# A minibinder on the surface of a DUF4440 protein

The surface covered by the binder comprised a stretch of helix and the neighbouring loops and strands of a DUF4440 domain-containing protein from Gammaproteobacteria. It mixed aromatic and aliphatic side chains with charged groups and exposed backbone. The binder, 73 residues long, met it with its own strands and loops.

Target sequence: MLEQAVYRIGANVQSNLQHAEQLLVLLQSAINQRNWSLFSSCFSEDAVLVNLFGQRLTGPAQLIDYQQQLIDRHQDRVWIYQLLHLQQLDLDTFLINAEQQWYQRGRQHKVGLSCTPLYVAKRQGEKWQICAGNML

Starting binder: MSSKEILKKYAELYAKEVGGEAKATNYGYYYVVESGKASYELYLTRRSLEIFDDKTGDEVKKISKEEAERIVS

Every structure and outcome here was computed by comparing predicted complexes, and none was measured. Each design changed the binder at two positions and was compared with the running best.

## The helix face and adjoining loops

The Y27L+Y29L variant was predicted to bind the target better than the starting binder. In the binder's second strand, Tyr29 had lain against the target's Phe53, Gln55, Tyr66 and Gln69; leucine gave up Gln55 and reached Leu70. At loop position 27, leucine kept the target's Gln69 but lost Asp65, while binder Thr45 gained target Leu52. A compact hydrocarbon may have suited the largely nonpolar patch facing position 29, although the changes were not separated. This design became the running best.

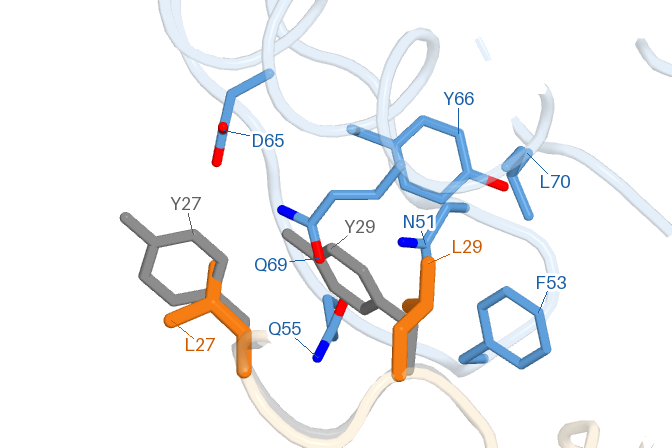
Y27L+Y29L near target Phe53, Tyr66, Gln69 and Leu70, with old side chains in gray, new ones in orange and target residues in blue. Throughout, dashed lines are the polar contacts of just the one model drawn; the text counts only contacts that most of the models share.

After E50L+F52V, the binder was expected to hold the target far more loosely than the running best did. In its fourth strand, Glu50 had only grazed the target's Leu113, whereas Phe52 had covered Gly112 and Leu113. The variant could not be placed reliably. Glycine leaves room for a ring to lie close to the backbone, and valine may have been too short to fill that space.

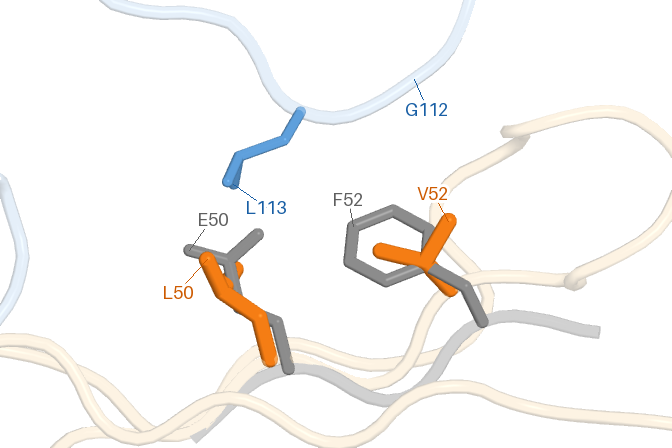
E50L+F52V beside target Gly112 and Leu113.

When L27H+R46V was introduced, the modelled complex was tighter. The binder's Arg46, in a loop, had touched the target's Gly54 and hydrogen-bonded to Asn134 and the backbones of Asn51 and Met135. Valine surrendered these, kept a backbone-to-backbone bond with target Leu52 and settled against Phe53. Binder His27 made no lasting contact where leucine had met Gln69, and binder Asp54 lost its backbone bond to target Arg77. Nonpolar contact with Phe53 may have outweighed bonds that water could also supply. Both changes were carried forward.

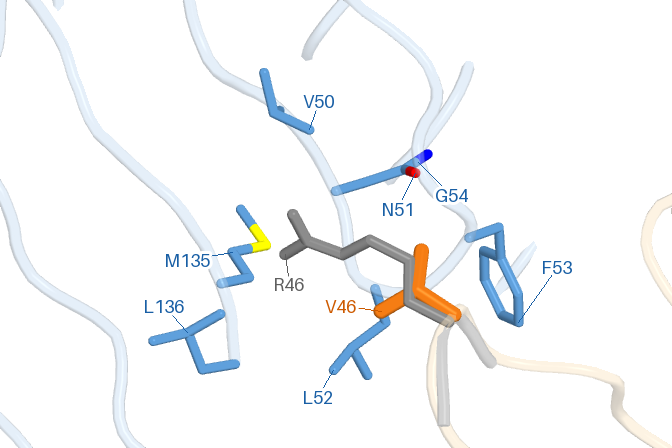
R46V among target Asn51, Leu52, Phe53, Gly54 and Met135.

## Around the target's Leu113 and Phe53

Modelling of E21D+E50Y against the target placed it above the running best. Binder position 21, in the first strand, made no regular contact before or after. At position 50, tyrosine rested on the target's Leu113, which glutamate had hardly reached, and binder Asp54 regained its bond to target Arg77. A ring offers leucine more nonpolar surface than a carboxylate does, making Tyr50 the likelier contributor. This became the running best.

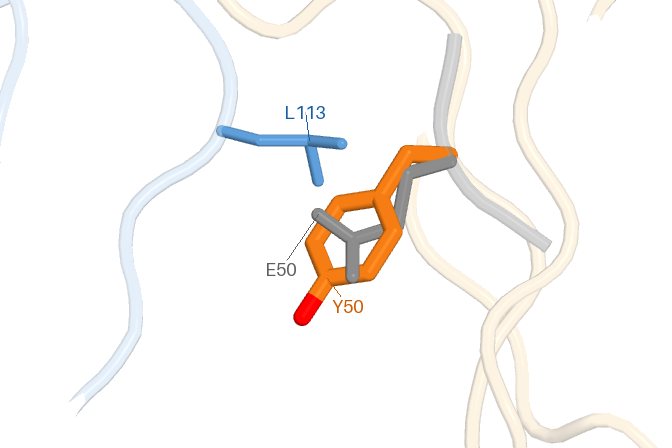
E50Y beside target Leu113.

L44V+V46H: a far worse binder, by prediction. The binder's Leu44, in the third strand, had just brushed the target's Phe53, while Val46 had leaned on that ring and paired with the backbone of Leu52. No dependable arrangement emerged. Histidine may have fitted poorly there, or the branched Val44 may have disturbed the approach to the loop. Neither change was kept.

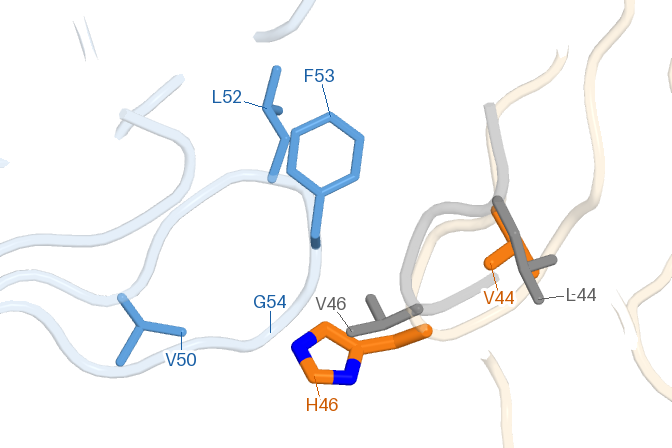
L44V+V46H near target Leu52, Phe53 and Gly54.

The F52T+D54E variant was predicted to bind much worse, and its position on the target was uncertain. Threonine removed the binder's ring from target Gly112 and Leu113. Glutamate lengthened the binder's Asp54, a loop residue that had formed a salt bridge with target Arg73 and a backbone bond to Arg77. The charge was conserved, so lost nonpolar cover or altered reach seemed the more plausible cause.

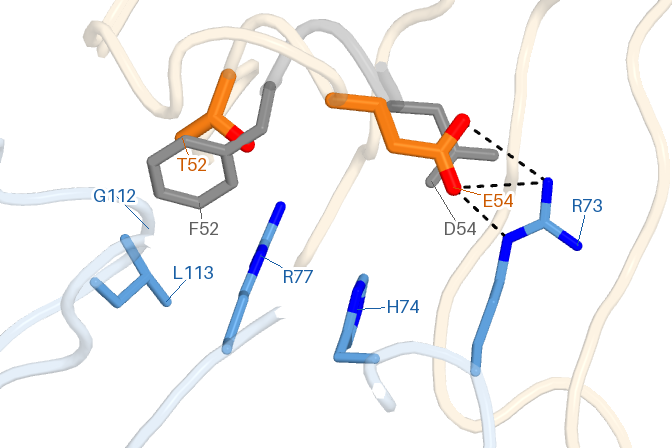
F52T+D54E near target Arg73, Arg77, Gly112 and Leu113.

After S39A+Y43R, the computed hold on the target was far looser, with no trustworthy binding geometry. Both positions lay in the binder's third strand. Ser39 had scarcely met the target's Arg73, but Tyr43 had spanned Phe53 and Leu113. Putting a charge between two hydrophobic side chains was probably the greater disturbance.

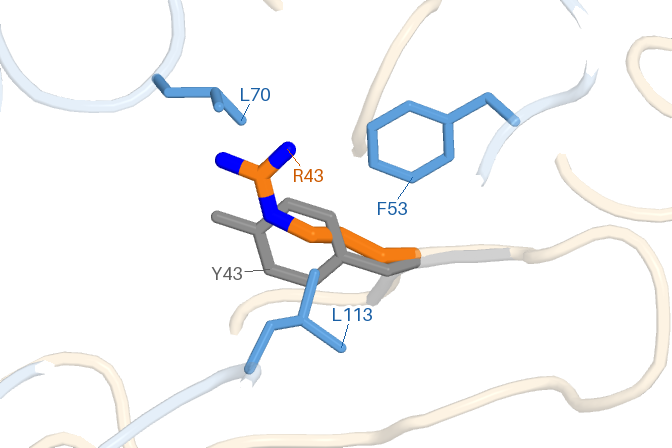
Y43R, overlaid on the earlier design's pose, with target Phe53, Leu70 and Leu113.

## From the helix to the target's Arg73 and His74

When L29Y+Y30F was introduced, the predicted complex was weaker. The binder's restored Tyr29 kept leucine's partners, added the target's Gln55 and Leu57, and hydrogen-bonded to Asp65. Binder Phe30 lay against target Gln69 and Leu70, where Tyr30 had lain against Arg73. Further contacts appeared at binder Asn26, Ser39 and Asp54, but Val46 lost both target Leu52 and Phe53. The gains along the helix may have come at the expense of that loop. The result agreed with the first design in favoring leucine at 29, again without isolating it.

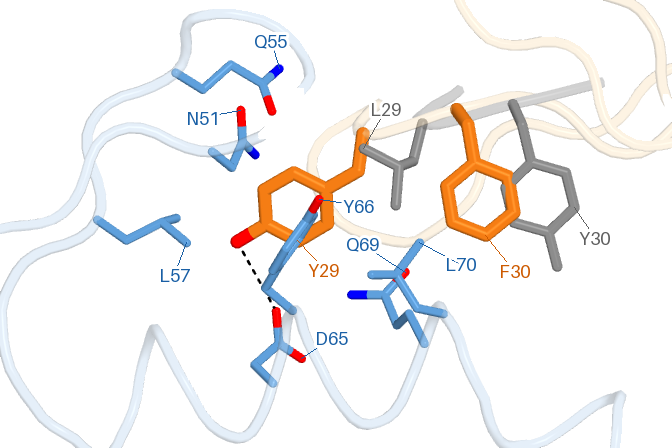
L29Y+Y30F with target Gln55, Asp65, Tyr66, Gln69 and Leu70.

Modelling of E41K+F52Y placed it far below the running best. The binder's Glu41, in the third strand, had formed a salt bridge with the target's Arg73 and both touched and hydrogen-bonded to His74. Lysine paired with target Asp72 instead, and the binder shifted. Since binder Tyr52 still covered target Gly112 and Leu113, reversing the charge beside Arg73 was the likelier cause.

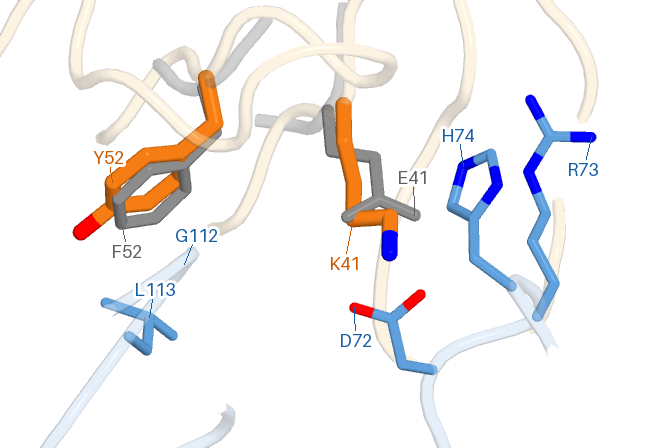
E41K+F52Y with target Asp72, Arg73, His74, Gly112 and Leu113.

F52Y+D54L: a much poorer binder in the model, with no settled placement. Leucine could not replace the salt bridge from binder Asp54 to target Arg73, and that loss may have mattered most. Tyrosine at 52 had now appeared in two unfavorable designs, however, so its extra hydroxyl could not be assumed harmless.

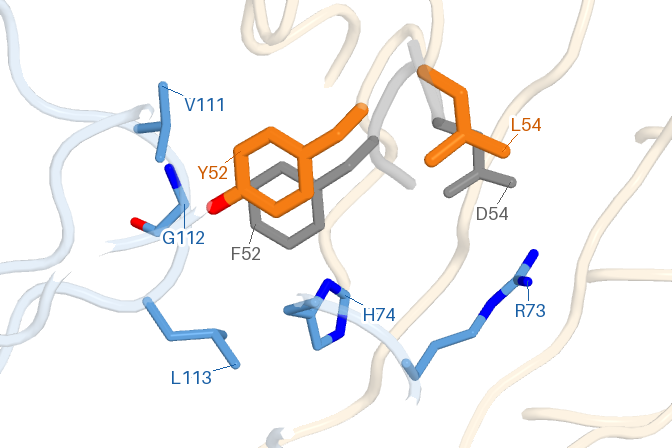
F52Y+D54L near target Arg73, His74, Gly112 and Leu113.

The Y30Q+T56N variant was predicted to bind worse. The binder's Gln30 touched the target's Phe53 in place of Arg73, while loop residue Asn56 only skimmed His109 and Val111, as threonine had, along with Gln104. Binder Leu29 exchanged target Tyr66 for Gln55, and binder Glu41 no longer lay against His74. The ring at 30 may have helped seat its neighbours as well as covering the arginine.

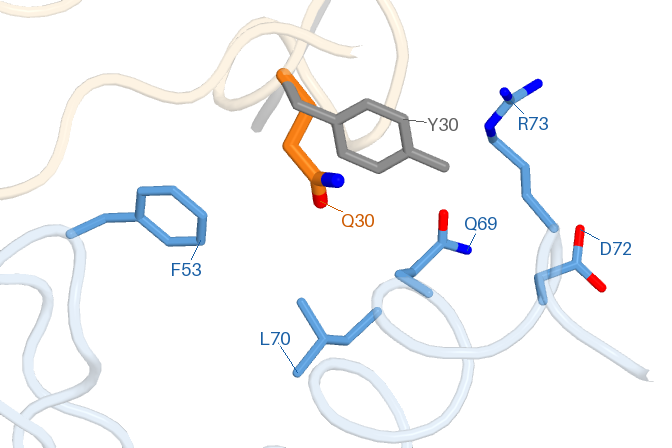
Y30Q with target Phe53, Gln69, Leu70 and Arg73.

After Y30R+V46D, the binder was expected to hold on far more loosely, and no convincing complex was found. Arginine replaced the binder's Tyr30 next to the target's Arg73, inviting repulsion. Aspartate put a charge where binder Val46 had met target Phe53. Either mismatch could have been enough.

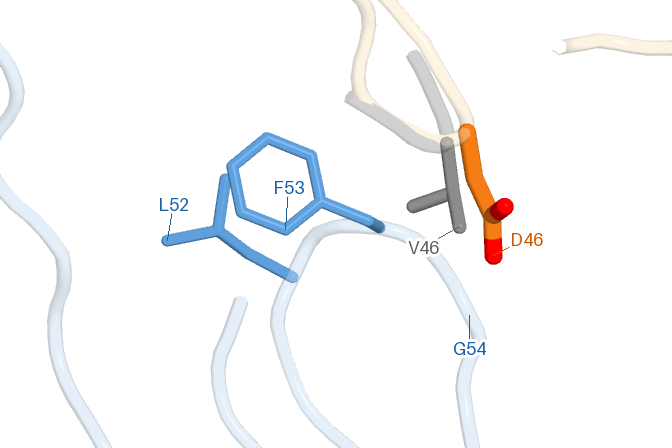
V46D, overlaid on the earlier design's pose, with target Leu52, Phe53 and Gly54.

## The binder's loops and the rim of the site

When D54E+D58T was introduced, the modelled complex was weaker. The binder's Glu54 kept the salt bridge to target Arg73 but lost the backbone bond to Arg77, and binder Thr58 lost aspartate's faint contact with target His109. The shorter acid apparently suited this loop better. The milder outcome compared with F52T+D54E also suggested that Thr52 had contributed to that earlier drop.

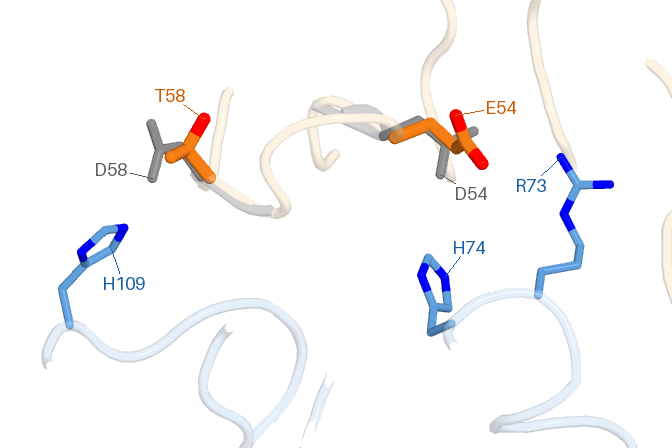
D54E+D58T near target Arg73, His74 and His109.

Modelling of V32E+D58Q placed it below the running best, although both new residues made polar bonds. Binder Gln58 reached the backbone of target Lys110. In the binder's second strand, Glu32 formed a salt bridge with target Arg73, which valine had simply rested against. Meanwhile binder Tyr30 lost its contact with Arg73, and Glu41 lost its salt bridge and its close fit against target His74. The added acid seemed to compete for an arginine that was already well engaged.

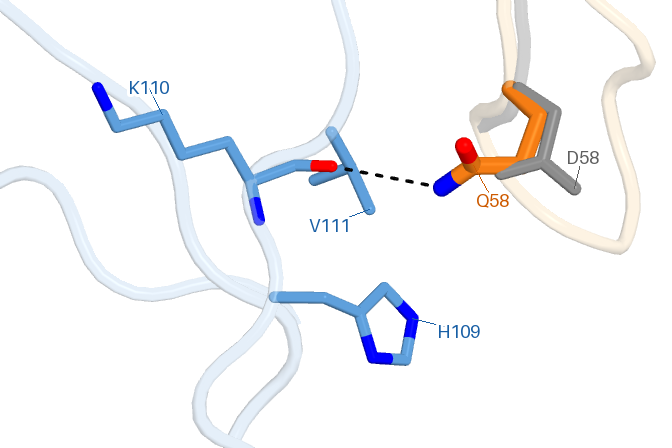
D58Q beside target His109, Lys110 and Val111.

G19S+T45V: a worse predicted binder. Position 19, in a binder loop, stayed clear of the target, and Val45 touched the target's Leu52 and Phe53 just as threonine had. Its neighbour Val46, however, lost both its backbone bond to Leu52 and its contact with Phe53. The threonine hydroxyl may have shaped this loop, or Gly19 may have mattered to the fold; the contacts did not settle which.

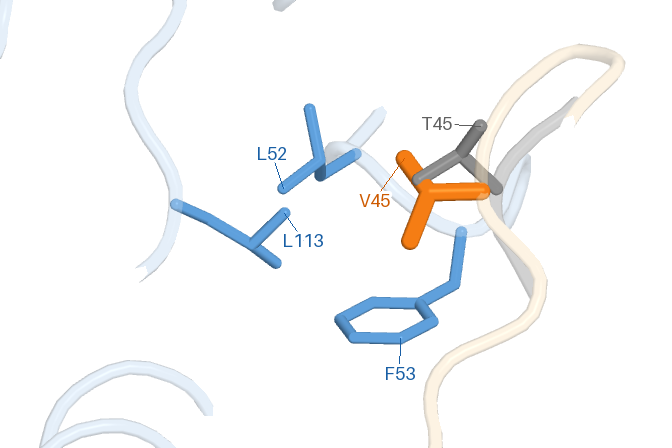
T45V with target Leu52, Phe53 and Leu113.

The N26H+G57I variant was predicted to bind far worse. Both binder loop positions gained contacts. His26 touched and hydrogen-bonded to the target's Gln69 and Asp72, where asparagine had no regular partner. Ile57 kept glycine's backbone bond to target Gly112 and added Arg77 and Val111. Binder Glu41 gained a salt bridge with Arg77, but Asp54 lost its bond to that residue and Leu29 left target Tyr66. The contacts hardly explained so large a drop, though isoleucine could have strained a turn suited to glycine.

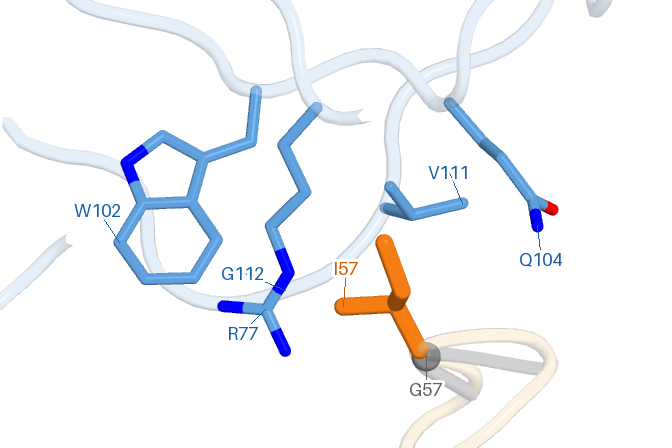
G57I among target Arg77, Val111 and Gly112.

## The binder's third strand

After E41L+Y43Q, the predicted hold was far looser, and the binder found no reliable position. Leucine removed the acid that had engaged the target's Arg73 and His74, while glutamine removed the ring between its Phe53 and Leu113. The strand thus offered hydrocarbon to a polar site and an amide to a hydrophobic one, and both probably contributed.

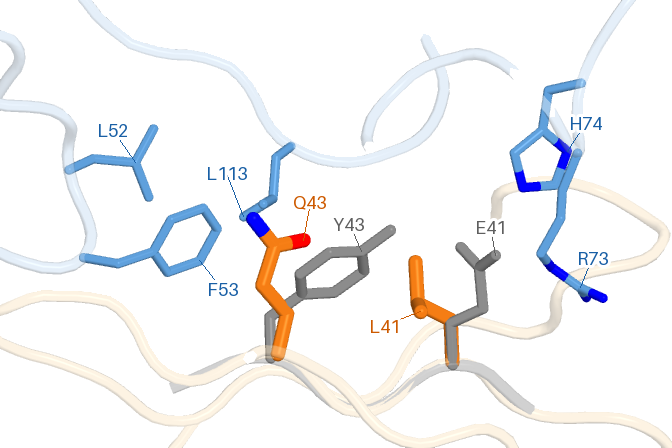
E41L+Y43Q, overlaid on the earlier design's pose, with target Phe53, Arg73, His74 and Leu113.

## What the target asked of a binder

The overall best was the fourth design, which differed from the start by E21D+Y27H+Y29L+R46V+E50Y. It was predicted to bind far better than the starting binder, with a confidently modelled interface.

Final binder: MSSKEILKKYAELYAKEVGGDAKATNHGLYYVVESGKASYELYLTVRSLYIFDDKTGDEVKKISKEEAERIVS

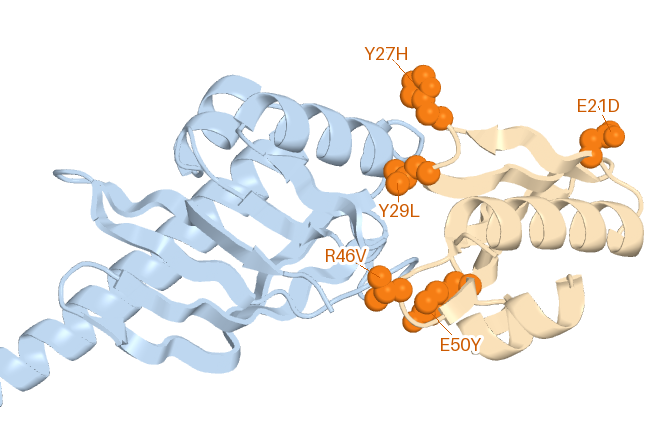
The whole final complex, with the target in pale blue, the binder in pale orange and side chains that differ from the start as orange spheres.

The predictions favored nonpolar cover for the target's Phe53 and Leu113. The binder supplied it with leucine at 29, valine at 46 and aromatic rings at 43, 50 and 52, with Phe52 also covering target Gly112. Around the target's Arg73, they favored two acids, binder Glu41 and the shorter Asp54, with Tyr30 and Val32 resting against the arginine. Backbone bonds from binder Val46 to target Leu52 and from binder Gly57 to target Gly112 secured the loops, and Thr45 and Gly57 were best left alone.

Because changes came in pairs, these preferences remained inferences. The predictions argued against charged or strongly polar replacements at binder positions 43 and 46, small residues at 52, positive charges facing Arg73, removal of either acid, and a competing acid at 32. They also gave no reason to seek new contacts at the rim when these displaced established ones.